Scientist: What is the starting design, and how does it sit on its target? Here are the sequences.

Target, a DUF86 domain-containing protein from a Candidatus Woesearchaeota archaeon: MNRKNLRLIELFNRIEEHVSQAKELFSKDYKEDRIIFNALCMECFQAINSAIDLGEEILSIANIGIPITYRDIFNKLCDAGWISKEITKCISTLIYYRNVISHEYHKITFEELKDVVDKLDCLIDFLAV

Starting nanobody: QVQLVETGGGLVQPGGSLKLSCAASGSIVSYRNMGWYRQAPGKQRELVATMFREGSTRSEDSVKGRFTISRDNAKNTVYLQMNSLKPEDTAVYYCNAGPTVLNLGEYWGQGTQVTVSS

Folding the sequences together gives this model.
């Protein structure tokens, strides 16, 4: 059994699951319900983290290089032709929001959270697949 | 097993145009990054243009403004429109379907010769 393929499949499924859950929670009264709001933030955070993990795994398997930062993961994938500049820019914005959420997620605005959810499709495009 | 078949190569004079086609035997053009590469005699294969899955494109500096990649998802076909051809463009042109997260294998066509000469 190829352990690298199993790890990639696991990360793929995590991203899809978290994106799906975030979209479901986004359709609910998250502005009125703090429990739903917190769950939505966590699902977004975990979707982005899982994409970071997947990007690192691809860099390792394809022997592309060692990233310096989370954003550098996706810059390297872009230079290697895995993702477009447009998807790279979108994911870079998601990494910014991931840092906001991880620091003080009660500080993320409803407008920012909407932007996060709208951009989660870039992770699906990254899966491309 | 997916197969890629390039067509449209040939002999053309400098300044001329050609349109290459790459037909896929399966429905992969809409969900894989598709690329055109070329290999001149004695040189390494080099990327020419990419069609990313979401529809954006990239052309390498040596051909930017002259070559345009496009696709027809219904026909599972990718095209390379080559204008203002130069002798330096002489090469075997290959179609590539890049890897995906769930399938890291990539597919290559057998290539089509493009010769730009007087």
């Amino acid at each position: 059994m190829n352990r690298k393929n199993l790890r990639l499949i696991e990360l793929f499924n995590r991203i899809e699951e978290h994106v799906s859950q975030a979209k479901e929670l986004f359709s609910k009264d998250y502005k009125e319900d703090r429990i739903i709001f917190n769950a939505l933030c966590m699902e977004c955070f975990q979707a982005i983290n899982s994409a970071i993990d997947l990007g690192e795994e691809i860099l390792s398997i394809a022997n592309i290089g060692i990233p310096i930062t989370y954003r550098d993961i996706f810059n390297k994938l872009c230079d290697a032709g895995w993702i477009s500049k447009e998807i790279t820019k979108c994911i870079s914005t998601l990494i910014y929001y991931r840092n906001v959420i991880s620091h003080e997620y009660h500080k993320i605005t409803f407008e920012e959270l909407k932007d996060v959810v709208d951009k989660l499709d870039c992770l699906i495009d990254f899966l491309a697949v | 097993q997916v197969q890629l078949v390039e067509t449209g190569g040939g002999l053309v004079q400098p300044g001329g145009s050609l349109k290459l086609s790459c037909a896929a035997s399966g429905s992969i053009v809409s969900y894989r990054n598709m690329g055109w590469y070329r290999q001149a005699p004695g040189k390494q294969r080099e990327l020419v243009a990419t069609m990313f899955r979401e529809g954006s494109t990239r052309s390498e500096d040596s051909v930017k403004g002259r070559f345009t990649i496009s696709r027809d998802n219904a026909k599972n076909t990718v095209y390379l429109q080559m204008n203002s051809l130069k002798p330096e463009d002489t090469a075997v042109y290959y179609c590539n379907a890049g890897p995906t997260v769930l399938n890291l294998g990539e597919y290559w066509g057998q290539g089509t010769q493009v010769t730009v000469s007087s």

Colleague: The structures and outcomes are all computed, and none is tested by experiment. Numbering runs sequentially along each chain, without an antibody scheme.

In CDR1, Asn33 hydrogen-bonds to the backbone of the target's Gly81 and Trp82. In CDR2, Phe52 rests on target Ile83 and Ser84, Arg53 forms a salt bridge with Asp125, Glu54 bonds to Ser84, and Arg58 to the Cys78 backbone. In CDR3, Pro99 lies against target Trp82, Val101 against Leu54 and Leu127, and Leu102 against Ile9 and Phe12.

Scientist: What does the first step, L102S with L104R, do?

Colleague: It ranks lower than the start. Leu104 was grazing the target's Leu8, Ile61 and Trp82, and the variant has no reliable pose. Polar replacements probably suit this greasy surface poorly, though either mutation could be responsible.

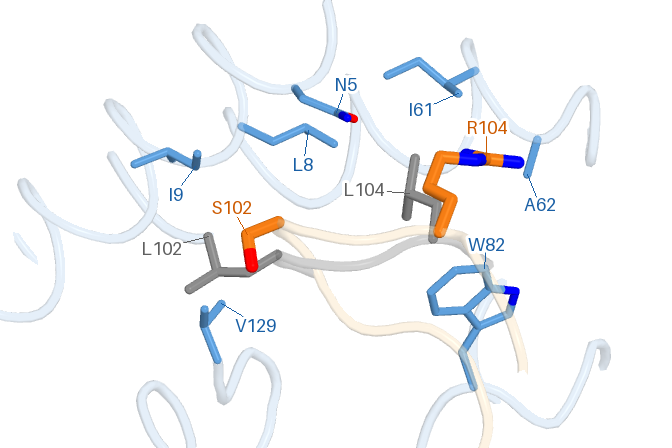
L102S and L104R near target Leu8, Ile9 and Trp82, with old side chains gray, new ones orange and target residues blue. Each close-up shows one of several predicted models, with close polar atoms joined by dashes; the description keeps to bonds found in a majority of the models.

Scientist: And S56A, in CDR2?

Colleague: The ranking hardly moves, so the start remains the incumbent. Serine and alanine both just brush the target's Ser84 and Glu86, suggesting the hydroxyl contributes little.

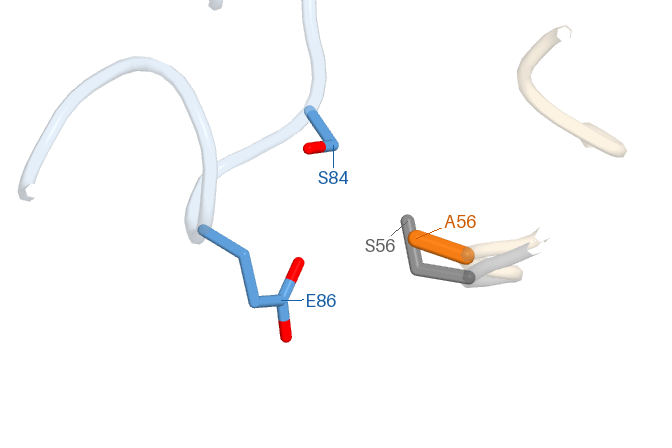
S56A beside target Ser84 and Glu86.

Scientist: What about L102Y?

Colleague: It comes out about level and isn't kept. Tyrosine still meets the target's Phe12 but loses Ile9, so the ring seems tolerated without adding useful packing.

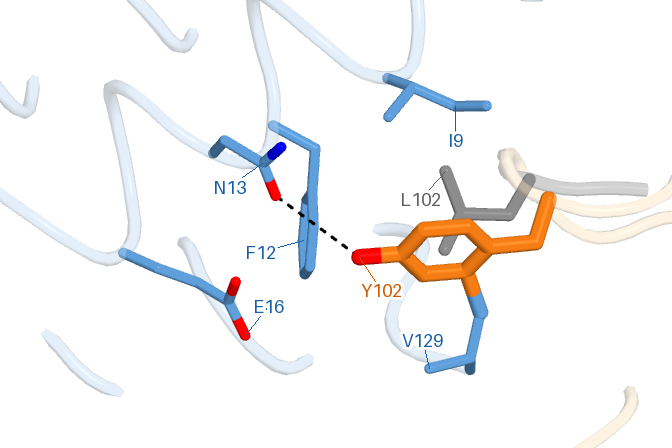
L102Y near target Ile9 and Phe12.

Scientist: How do V101T and L104I fare together?

Colleague: The modelled interaction gets weaker, with no dependable pose. Threonine may bring an unwelcome hydroxyl among the target's leucines, or isoleucine may fit badly at 104; this step can't separate them.

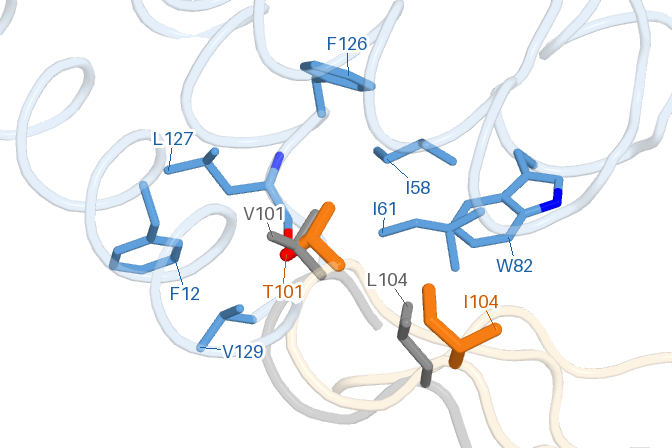
V101T and L104I near target Ile61, Trp82 and Leu127.

Scientist: And V101I by itself?

Colleague: There's no real change, and valine stays. Isoleucine additionally reaches the target's Leu8 and Ile58, but binder Arg58 loses its hydrogen bond and Leu102 leaves Phe12. Gains and losses may cancel.

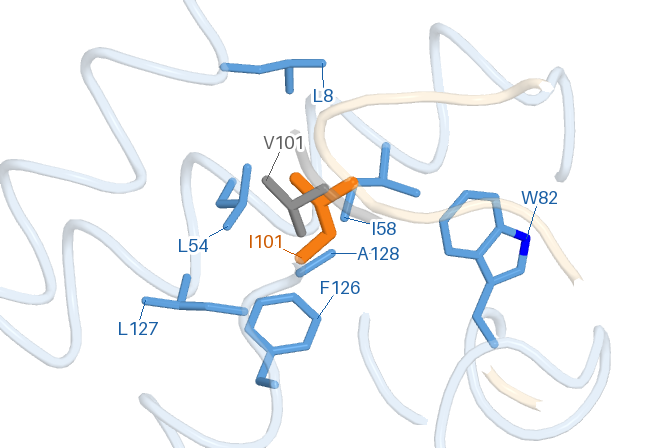
V101I among target Leu8, Leu54, Ile58 and Leu127.

Scientist: What happens with N33I and S56L?

Colleague: That pair ranks far lower. No trustworthy pose emerges. Isoleucine can't reproduce Asn33's side-chain bonds to the target's Gly81 and Trp82 backbone, a plausible cause, although leucine's bulk at 56 could also matter.

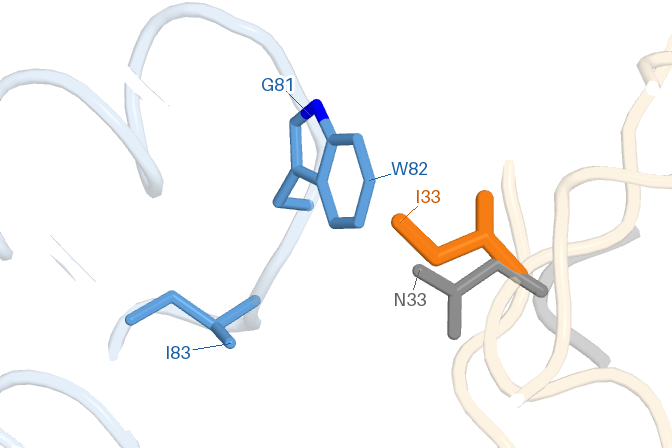
N33I laid onto the earlier pose, beside target Gly81 and Trp82.

Scientist: Does F52I change much?

Colleague: Yes, the modelled interaction becomes much weaker, and the placement is uncertain. Phenylalanine's flat ring covers the target's Ile83 and Ser84, and a shorter, branched side chain presumably can't.

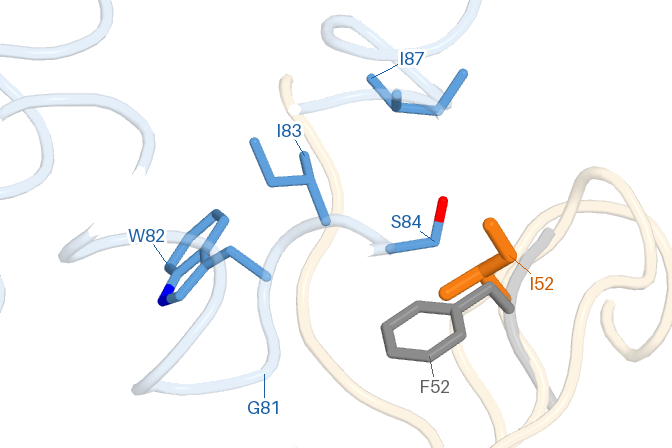
F52I laid onto the earlier pose, near target Ile83 and Ser84.

Scientist: And F52L with R58F?

Colleague: It falls far below the incumbent, again without a settled pose. That fits a need for the ring at 52, but Arg58's bond to the target's Cys78 is removed too, so the blame is unclear.

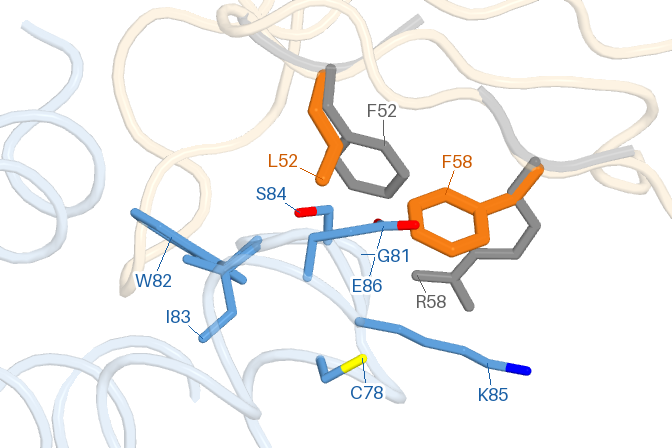
F52L and R58F laid onto the earlier pose, near target Cys78, Ile83 and Ser84.

Scientist: What does L104F do?

Colleague: It ranks higher and becomes the incumbent. Where leucine only skimmed the surface, phenylalanine presses against the target's Leu8, Ile58, Ile61, Ala62 and Trp82. The larger ring apparently fills hydrophobic space that leucine left open.

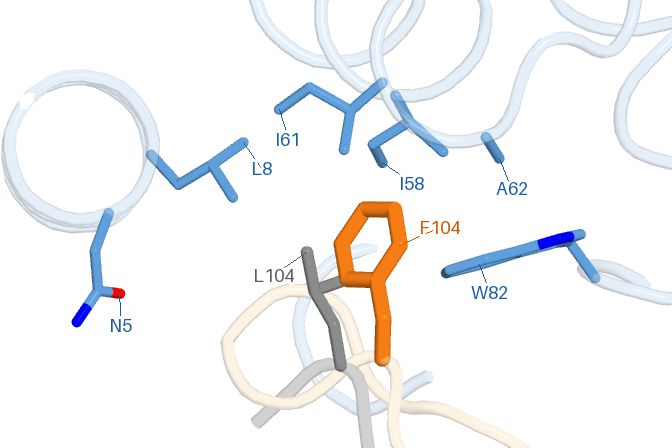
L104F against target Leu8, Ile58, Ile61, Ala62 and Trp82.

Scientist: On that background, what about V101Y?

Colleague: The modelled interaction gets much stronger, and tyrosine is carried forward. Valine met the target's Leu54 and Leu127; tyrosine nestles among Phe12, Ile58, Trp82, Phe126, Leu127 and Val129. It also hydrogen-bonds to the Phe126 backbone, and its own backbone pairs with Val129's.

Binder Arg53 loses its salt bridge, and Phe104 gives up target Leu8 and Ile58. A well-filled pocket with a polar anchor seems to outweigh those losses.

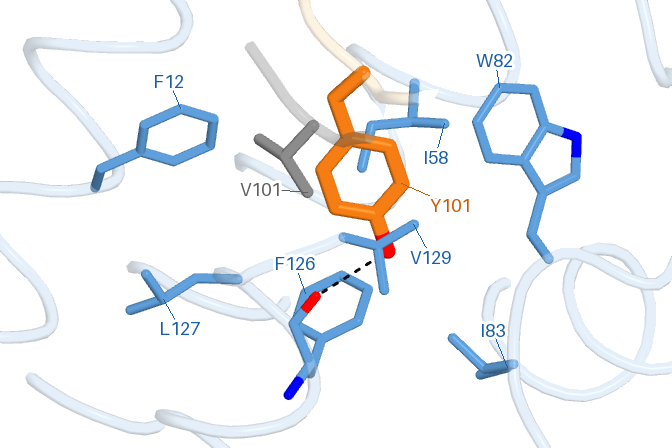
V101Y among target Phe12, Trp82, Phe126 and Val129.

Scientist: How about S56A with F104I?

Colleague: The ranking drops sharply. Isoleucine makes no lasting contact where the ring lay on the target's Ile61, Ala62 and Trp82. Alanine also removes a bond that Ser56 now makes to target Ser84, but I suspect the lost ring more.

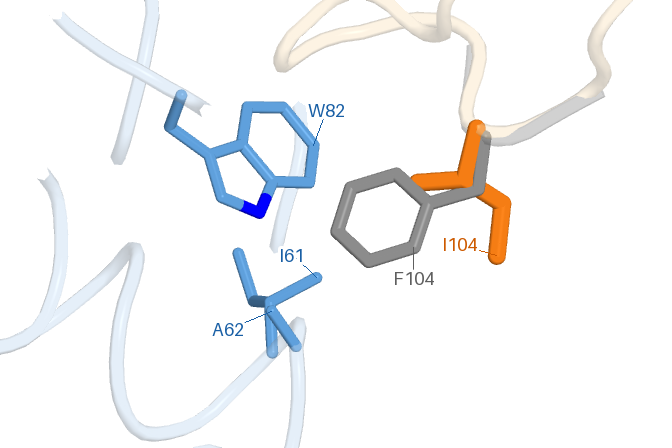
F104I near target Ile61, Ala62 and Trp82.

Scientist: And P99V?

Colleague: It ranks much lower. Proline lay against the target's Trp82, and valine yields no convincing pose. Branching next to the backbone might distort CDR3, but the contacts don't settle it.

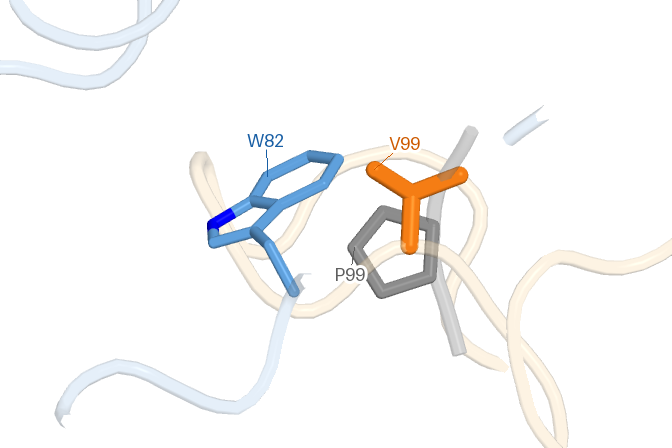
P99V laid onto the earlier pose, beside target Trp82.

Scientist: What does S56A do alone on this incumbent?

Colleague: It makes little difference and isn't kept. The bond to the target's Ser84 disappears, apparently at little cost. That points to F104I as the source of the paired step's drop.

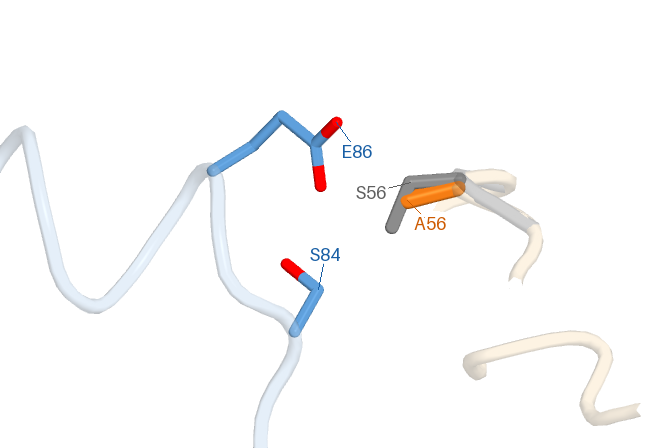
S56A next to target Ser84 and Glu86.

Scientist: What about R53I with E54Q?

Colleague: They roughly tie with the incumbent, which stays. Isoleucine trades arginine's contacts with the target's Ala128 for packing on Val129. Glutamine exchanges the Ser84 bond for one to the Asp125 backbone and removes a like-charge pairing with Glu86. This edge appears to accept different chemistries.

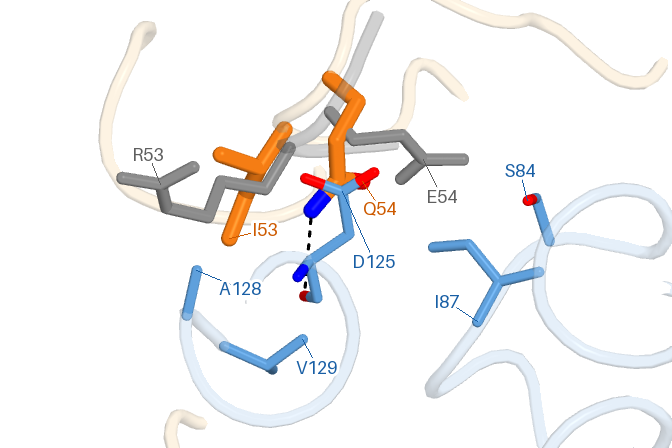
R53I and E54Q near target Ser84, Asp125, Ala128 and Val129.

Scientist: And L102K?

Colleague: The modelled interaction weakens greatly. Leucine now covers the target's Asn5, Leu8, Ile9 and Phe12, while lysine keeps only Ile9. Binder Tyr101 also loses its Phe126 bond and some packing. A charge on this mostly nonpolar patch probably unsettles the loop, and regained contacts from binder Arg53 and Arg58 don't compensate.

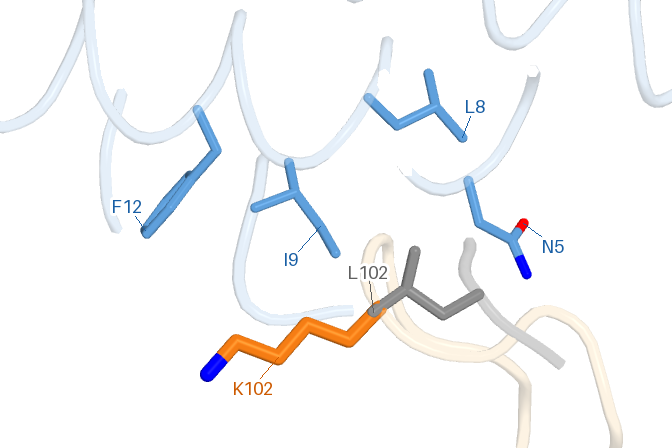
L102K near target Asn5, Leu8, Ile9 and Phe12.

Scientist: What comes of P99R with G105Q?

Colleague: The pair ranks higher, giving a new incumbent. Arginine lies on the target's Trp82 as proline did, neither residue at 105 holds a steady contact, and binder Leu102 gains a backbone hydrogen bond to target Asn5. Arginine can stack on tryptophan, and glutamine might steady the loop, but neither mutation can be credited alone.

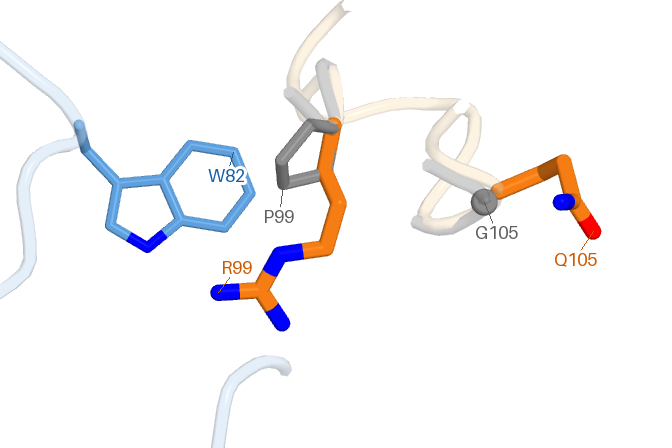
P99R and G105Q with target Trp82.

Scientist: What does Y101E do?

Colleague: It ranks far lower, with no credible pose. Glutamate removes the ring and would bury a charge among the target's Phe12, Ile58 and Trp82, which is likely costly.

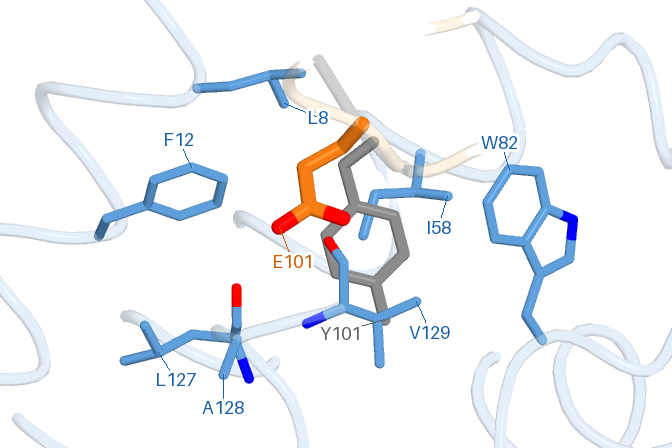
Y101E laid onto the earlier pose, near target Phe12, Ile58 and Trp82.

Scientist: And Y101F?

Colleague: The modelled interaction gets weaker, so tyrosine stays. Phenylalanine retains most of the packing and the backbone pairing with the target's Val129, but loses the Phe126 bond and the Leu127 contact. Binder Leu102's bond to Asn5 goes too. The hydroxyl seems to hold the ring in place.

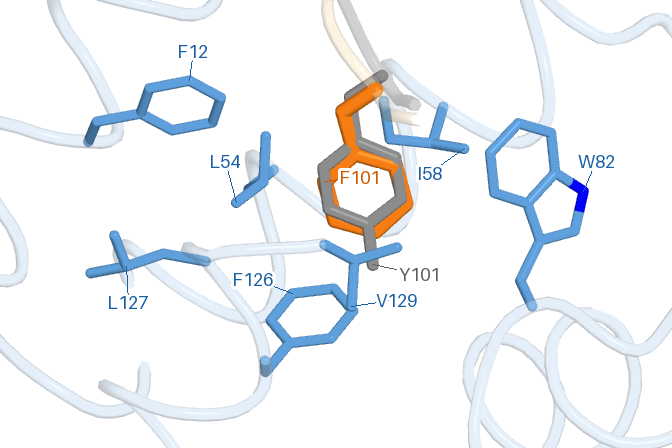
Y101F among target Phe12, Trp82, Phe126 and Val129.

Scientist: Which design is best overall?

Colleague: The one carrying P99R, V101Y, L104F and G105Q. It ranks far above the start, and its interface is confidently predicted.

Final nanobody: QVQLVETGGGLVQPGGSLKLSCAASGSIVSYRNMGWYRQAPGKQRELVATMFREGSTRSEDSVKGRFTISRDNAKNTVYLQMNSLKPEDTAVYYCNAGRTYLNFQEYWGQGTQVTVSS

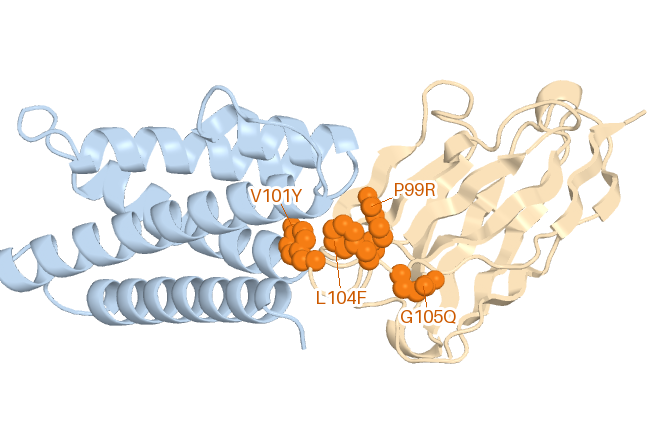
The final complex, with the target pale blue, the binder pale orange and side chains that differ from the start as orange spheres.

Scientist: So what does this target want from a binder?

Colleague: The predictions favor a CDR3 that fills the hydrophobic surface around the target's Trp82. That means tyrosine at binder position 101, for its ring and its bond to the Phe126 backbone, phenylalanine at 104, and an uncharged, sizeable side chain such as leucine at 102. Arg99 with Gln105 is favored as a pair.

Outside CDR3, they favor keeping Phe52 over the target's Ile83 and Ser84 and, less certainly, Asn33 against the Gly81 and Trp82 backbone. Binder positions 53, 54 and 56 look more forgiving. They argue against charges at 101 or 102, valine at 99, and smaller aliphatic side chains in place of the rings at 52 and 104.